Single mutations in a nanobody directed against a BolA-like protein

The target was a eukaryotic BolA-like protein, or possibly one domain of it: MAVSKEQVESVLKEKLQPTNLVVEDTSGGCGASFDVKIASPLFAGKRVLERHRMVNSALTEELKSIHALTIKPVTPEQWVE

Starting nanobody, numbered sequentially along the chain: EVQLVESGGGLVQAGGSLRLSCAASGSDEDFSQSRWYRQAPGKQRELVASIFLGGVAYYVDSVKGRFTISRDNAENTLYLQMNSLKPEDTAVYYCWDRSIEDPDKEYWGQGTQVTVSS

Computed backbone of the complex, before any changes:
Amino acid sequence: MAVSKEQVESVLKEKLQPTNLVVEDTSGGCGASFDVKIASPLFAGKRVLERHRMVNSALTEELKSIHALTIKPVTPEQWVE
Amino acid sequence: EVQLVESGGGLVQAGGSLRLSCAASGSDEDFSQSRWYRQAPGKQRELVASIFLGGVAYYVDSVKGRFTISRDNAENTLYLQMNSLKPEDTAVYYCWDRSIEDPDKEYWGQGTQVTVSS
Repeated sequence: MAVSKEQVESVLKEKLQPTNLVVEDTSGGCGASFDVKIASPLFAGKRVLERHRMVNSALTEELKSIHALTIKPVTPEQWVE
Repeated sequence: EVQLVESGGGLVQAGGSLRLSCAASGSDEDFSQSRWYRQAPGKQRELVASIFLGGVAYYVDSVKGRFTISRDNAENTLYLQMNSLKPEDTAVYYCWDRSIEDPDKEYWGQGTQVTVSS
């Protein structure tokens, strides 16, 4: 089952309560590869590794169908447009 | 800087098994995703398997059920267990890791030859 950009966005919004979120399908719309830039207050006080674990945990079901994922997990104060 | 070194390749009869290892050294860096690729003579390098930080794995159809990717985070070593090998699996196998600290940084091993005789 292919995973849409909108599904990735929806799951991350629900589970990580981001203040900013950008999801791009980098596989030409096939749902196999995504870049995720996410700002969440839940990342405050967390090291980069733990932030990556939080995002991966949120997307456990979706990752079964995703081949590649790039994540930039920041706090709202770190967000740069 | 990170160096990836593959080992475990060799010559094996069809139906046999091999376990490939990829040790990361040089710095104590964490990786967001790890992969095995392979390249047969005259062909393009292709993805074989990938594993995400949380342990979720993806396999291409041709190896699903026969190969298992895993990672020992304590030893910073990536593995590929290859069972029920076929001559079609003959290739140079490469490990690949992506840096957590800089997602534009990718590291490649030098490759290890796997040859499956009929």

All structures and changes in binding described here were predicted by computation, and none was measured.

Variant 1. The first mutation was I to F at position 100, in CDR3 of the nanobody, where the isoleucine lay against the helical target residues V48, L49 and H52. It was predicted to be damaging. No reliable binding pose emerged, so new contacts could not be assigned. Phenylalanine is also hydrophobic, but its rigid ring may have been too bulky for this patch.

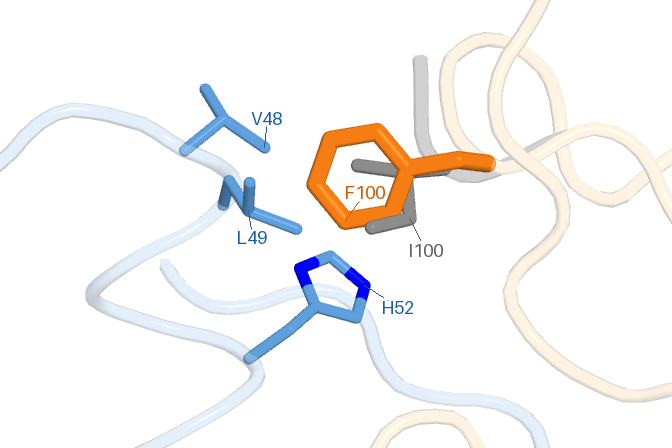
I to F at nanobody position 100 beside target V48, L49 and H52, with the old side chain in gray, the new one in orange and target residues in blue. Here and below, any dashes link polar atoms that lie close in one sampled model; the discussion ignores those that don't recur across predictions.

Variant 2. In CDR2, F to L at position 52 replaced a ring that touched target L63 in a helix, I66 in a loop, and A68 and L69 in a strand. The calculation disfavored the change, and the nanobody could not be placed with confidence. Leucine kept the nonpolar character but probably lacked the broad, flat face needed to span these residues.

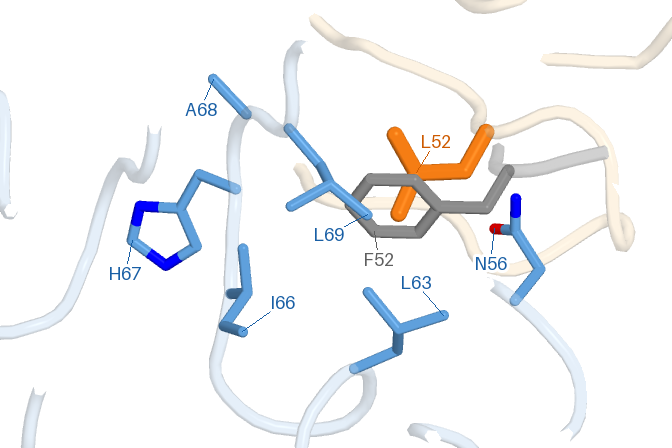
F to L at nanobody position 52, with target L63, I66, A68 and L69.

Variant 3. The neighboring CDR2 residue, which rested on helical L49, H52 and R53 of the target, was changed from L to F at position 53. This was predicted to be deleterious. The pose became uncertain, possibly because an aromatic ring could not fit against the helix as the leucine had.

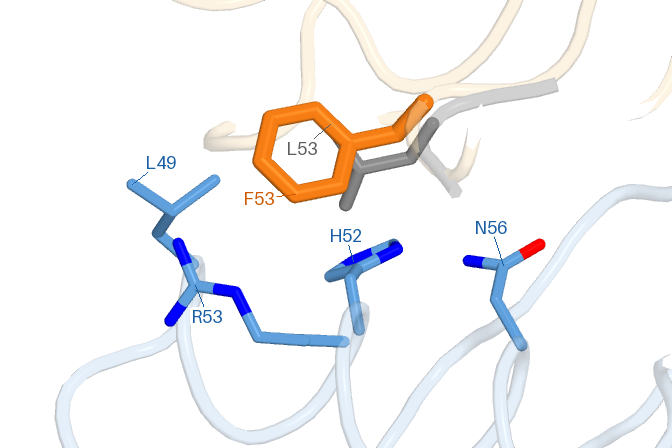
L to F at nanobody position 53, with target L49, H52, R53 and N56.

Variant 4. R to L at position 98, in CDR3, removed an arginine that hydrogen-bonded to T70 in the target strand. The mutation was predicted to be neutral, and the parent sequence was retained. Leucine made a packing contact with T70 instead. Nanobody S32 gained a contact with target H52, and the backbone hydrogen bond made by nanobody Q33 moved from target H67 to L69. These gains may have offset the lost bonds.

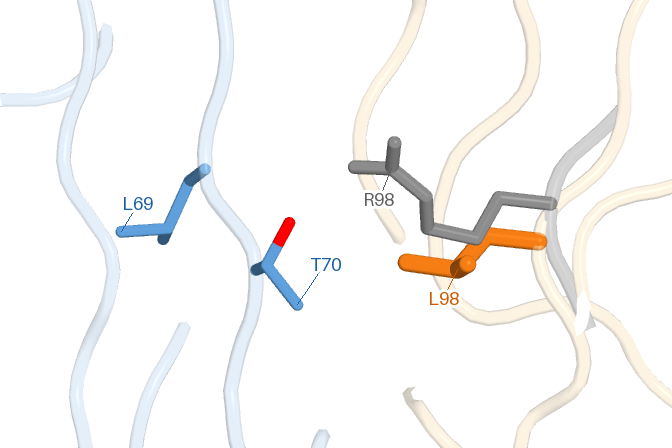
R to L at nanobody position 98, with target L69 and T70.

Variant 5. G to E at position 54 added an acidic side chain at a CDR2 site that had no consistent contact with the target. The modelled interface was essentially unchanged in quality, and the mutation was not kept. The glutamate lay against target R53 and formed a salt bridge with it. The cost of taking charged groups partly out of water may have cancelled their attraction.

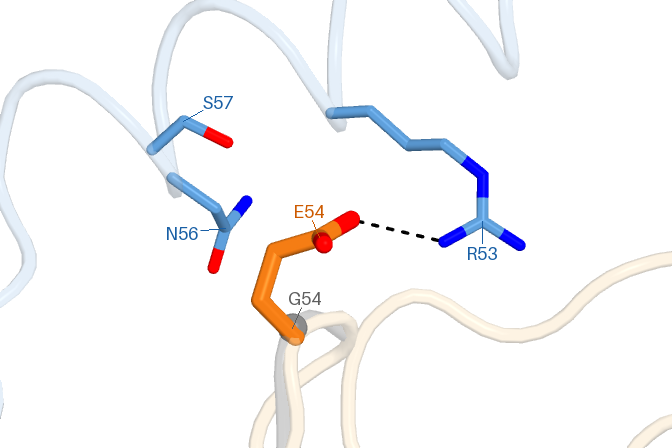
G to E at nanobody position 54, with target R53, N56 and S57.

Variant 6. F to G at position 52 deleted the side chain that contacted target L63, I66, A68 and L69. The modelled interface deteriorated, and no dependable pose remained. Glycine presumably left this largely hydrophobic surface uncovered, and it may also have loosened CDR2.

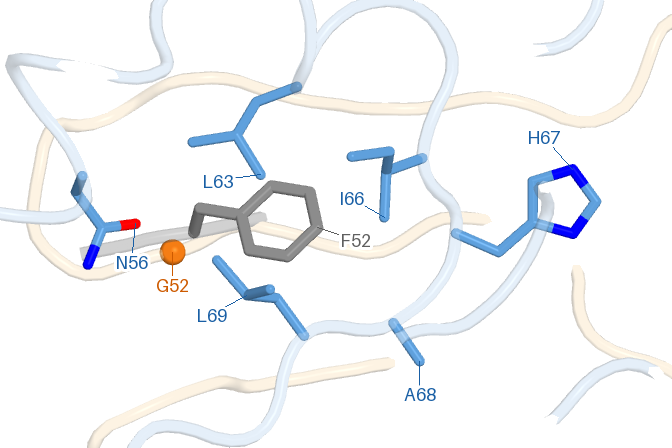
F to G at nanobody position 52, near target L63, I66, A68 and L69.

Variant 7. L to Y at position 53 put a phenol in place of the leucine that met target L49, H52 and R53. The variant was disfavored by the calculation, which did not settle on a binding mode. Although the hydroxyl could in principle bond to polar neighbors, the result matched that for phenylalanine and suggested that a large ring fitted poorly.

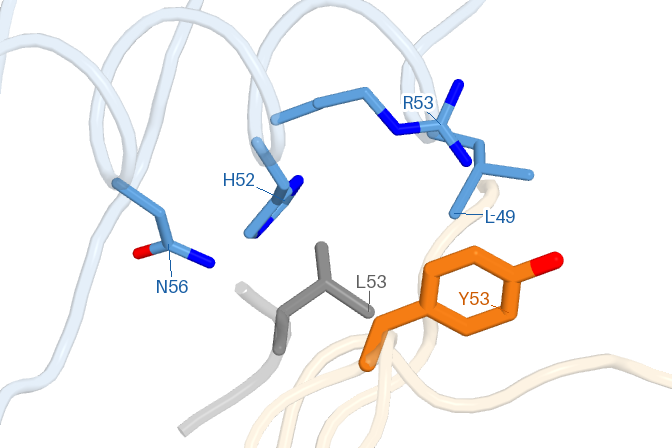
L to Y at nanobody position 53, near target L49, H52, R53 and N56.

Variant 8. With F to V at position 52, a small branched side chain replaced the ring lying on target L63, I66, A68 and L69. The prediction was that this would be damaging. The complex could not be modelled with confidence. Valine was probably too short to cover the site and, like leucine, offered no flat face.

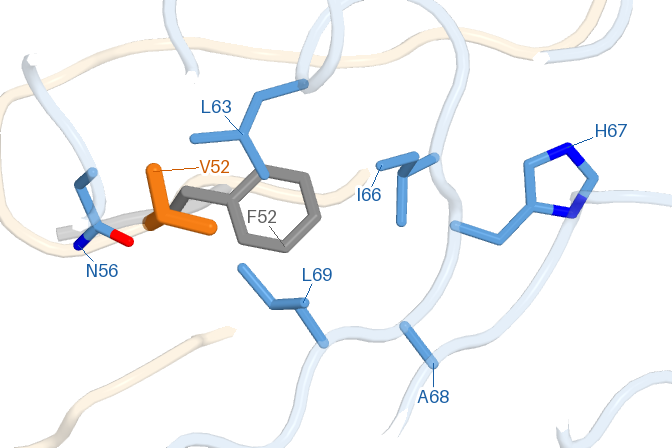
V in place of F at nanobody position 52, with target L63, I66, A68 and L69.

Variant 9. V to I at position 56 added one carbon to a CDR2 residue that touched target L63 and K64. It was predicted to be tolerated without benefit, so the parent sequence stood. Isoleucine kept the contact with L63 and reached target T60 in place of K64. The extra carbon appeared to shift the packing along the helix without improving it.

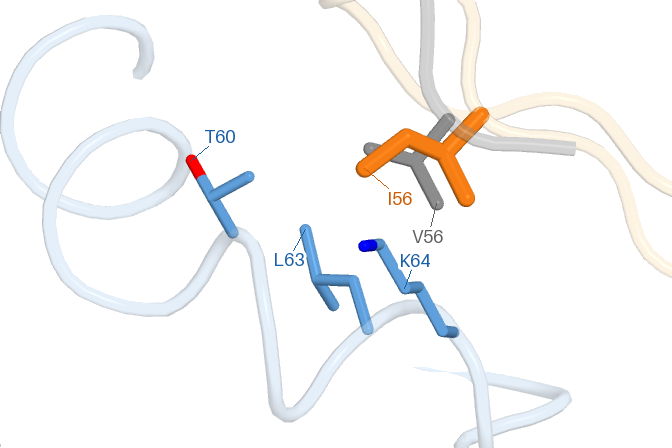
V to I at nanobody position 56, with target T60, L63 and K64.

Variant 10. F to Y at position 52 added a hydroxyl to the ring that contacted target L63, I66, A68 and L69. The calculation rated the variant about level with the parent sequence, which was kept. Tyrosine still packed against L63 and L69, and it hydrogen-bonded to the target backbone at I66, H67 and A68. The ring probably preserved the fit, while the new bonds may only have repaid the cost of burying a polar group.

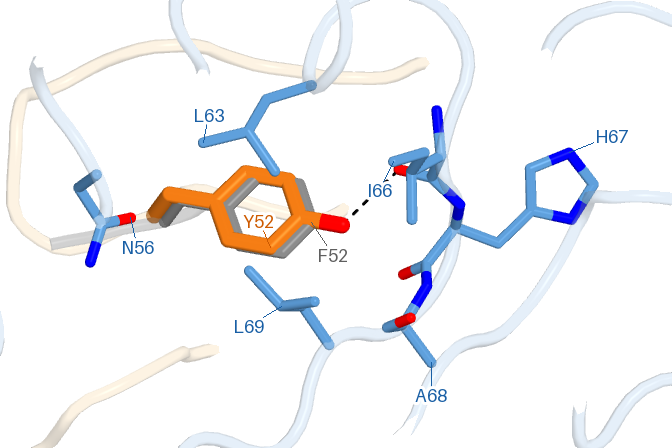
F to Y at nanobody position 52, with target L63, I66, H67, A68 and L69.

Variant 11. F to R at position 52 introduced a positive charge where the phenylalanine had met target L63, I66, A68 and L69. This was predicted to be strongly deleterious. No trustworthy pose was obtained. The likely reason was that loss of the ring was compounded by placing a long, charged side chain among nonpolar residues.

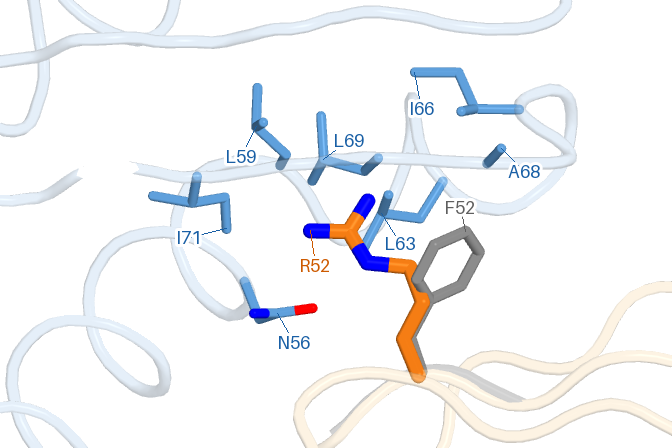
F to R at nanobody position 52, laid onto the pose of the parent sequence, with target L59, L63, I66, L69 and I71.

Variant 12. L to S at position 53 exchanged the leucine on target L49, H52 and R53 for a small polar residue. The modelled interface deteriorated, leaving the placement of the nanobody unresolved. Serine probably supplied too little nonpolar surface. Together with the two aromatic substitutions, this pointed to a preference for a medium-sized aliphatic side chain.

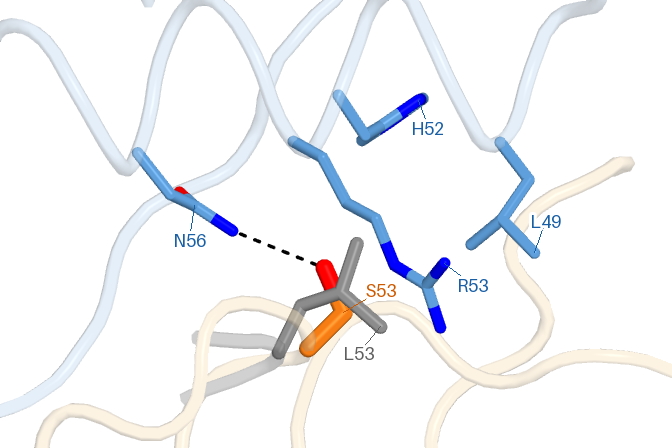
S in place of L at nanobody position 53, with target L49, H52, R53 and N56.

Variant 13. F to P at position 52 replaced the side chain touching target L63, I66, A68 and L69 with one that closes onto the backbone. The calculation disfavored it and yielded no convincing pose. Proline's small, puckered ring was unlikely to reproduce the aromatic packing, and its restricted backbone may have distorted CDR2.

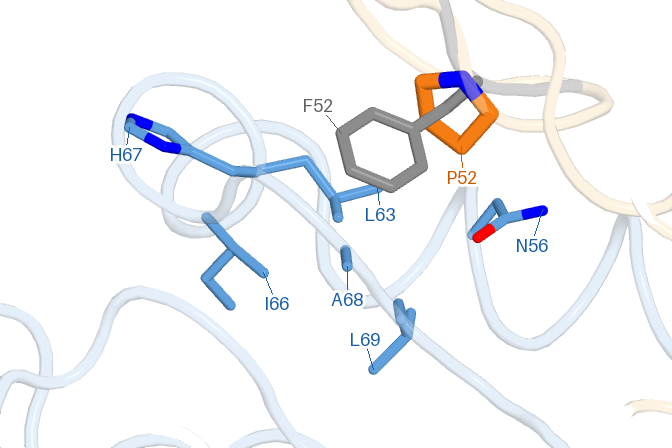
F to P at nanobody position 52, with target L63, I66, A68 and L69.

Variant 14. Y to N at position 58, in CDR2, altered a residue that both hydrogen-bonded to and lay against H67 in the target loop. The mutation was predicted to be advantageous, and this variant became the parent sequence. Asparagine kept both interactions with H67 and added a hydrogen bond to the backbone of target K64. Nanobody L47 also came into contact with H67. The compact amide may have let the loop approach more closely while reaching the backbone at the end of the helix.

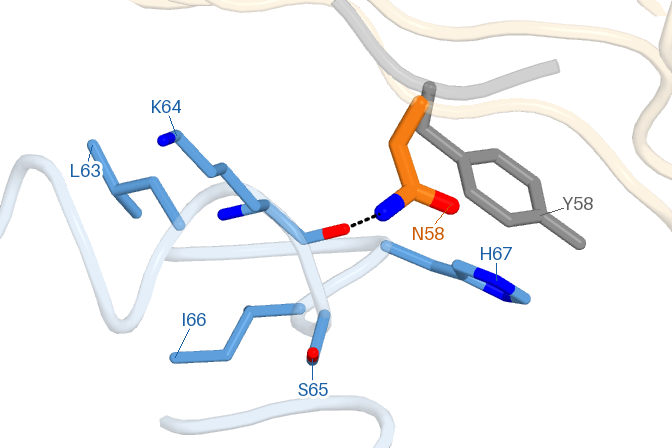
Y to N at nanobody position 58, with target K64, S65, I66 and H67.

Variant 15. In the parent sequence now carrying N58, F to H at position 52 changed the ring that contacted target L63, I66, A68 and L69. The effect was predicted to be neutral, and phenylalanine was retained. Histidine packed against L63 and I66 and hydrogen-bonded to the I66 backbone, while nanobody N58 lost its hydrogen bond to target H67. As with tyrosine, a flat aromatic ring seemed sufficient to hold the site even when it carried polar atoms.

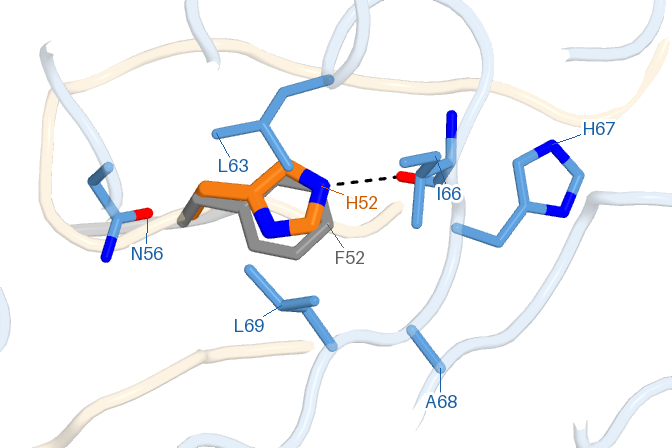
F to H at nanobody position 52, with target L63, I66, H67 and A68.

Variant 16. I to L at position 100, also made in the N58 parent sequence, moved the branch point of the side chain lying on target V48, L49 and H52. It was predicted to be highly beneficial and was carried forward. Leucine itself touched only H52, but nanobody R35 and N58 gained hydrogen bonds to the target backbone at H67 and L63, respectively. The contacts of nanobody L47 with target H67 and of nanobody F52 with target L69 were lost, as was the bond from nanobody S50 to the H67 backbone. The contacts alone did not explain so large a gain, although the different shape may have allowed the nanobody to reseat.

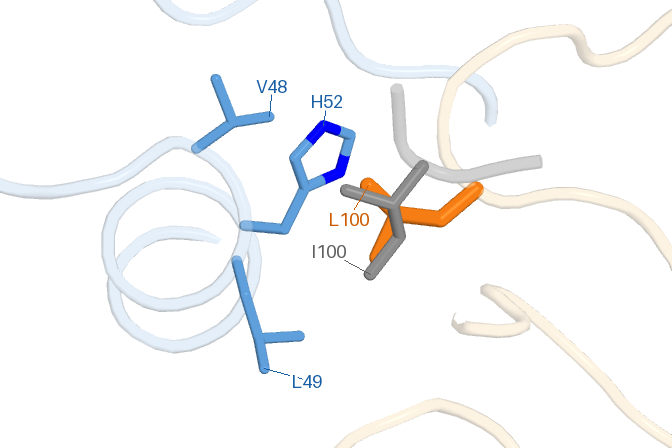
I to L at nanobody position 100, with target V48, L49 and H52.

The best design combined Y to N at position 58 with I to L at position 100. It was predicted to bind far better than the starting nanobody, with moderate confidence in the modelled interface.

Final sequence: EVQLVESGGGLVQAGGSLRLSCAASGSDEDFSQSRWYRQAPGKQRELVASIFLGGVANYVDSVKGRFTISRDNAENTLYLQMNSLKPEDTAVYYCWDRSLEDPDKEYWGQGTQVTVSS

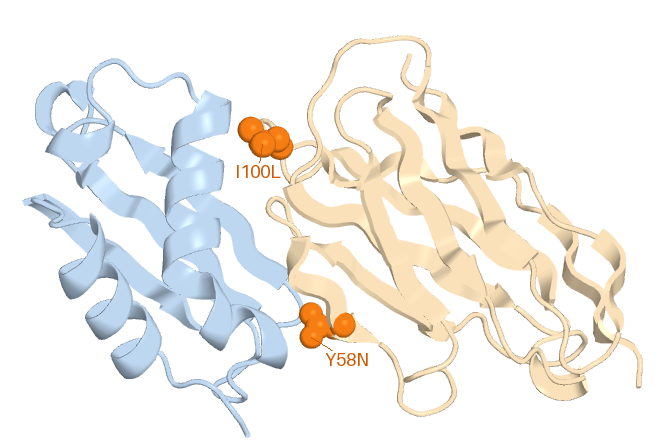
The final complex, with the target in pale blue, the nanobody in pale orange and the side chains that differ from the start as orange spheres.

Overall, the predictions favored nonpolar packing on two patches of the target, supported by hydrogen bonds to its backbone. The patch around target L63, I66 and A68 called for an aromatic ring at nanobody position 52, where F, Y and H performed similarly. The helical patch around target L49, H52 and R53 favored leucine at nanobody positions 53 and 100. A small polar amide was preferred to tyrosine at position 58, and in the final model nanobody N58, Q33, R35 and R98 bonded to the target backbone at L63, H67 and L69. Positions 54, 56 and 98 each accepted the one substitution tried, and an added salt bridge brought no predicted gain. The calculations argued against non-aromatic residues at position 52, especially arginine, against large rings or serine at position 53, and against phenylalanine at position 100.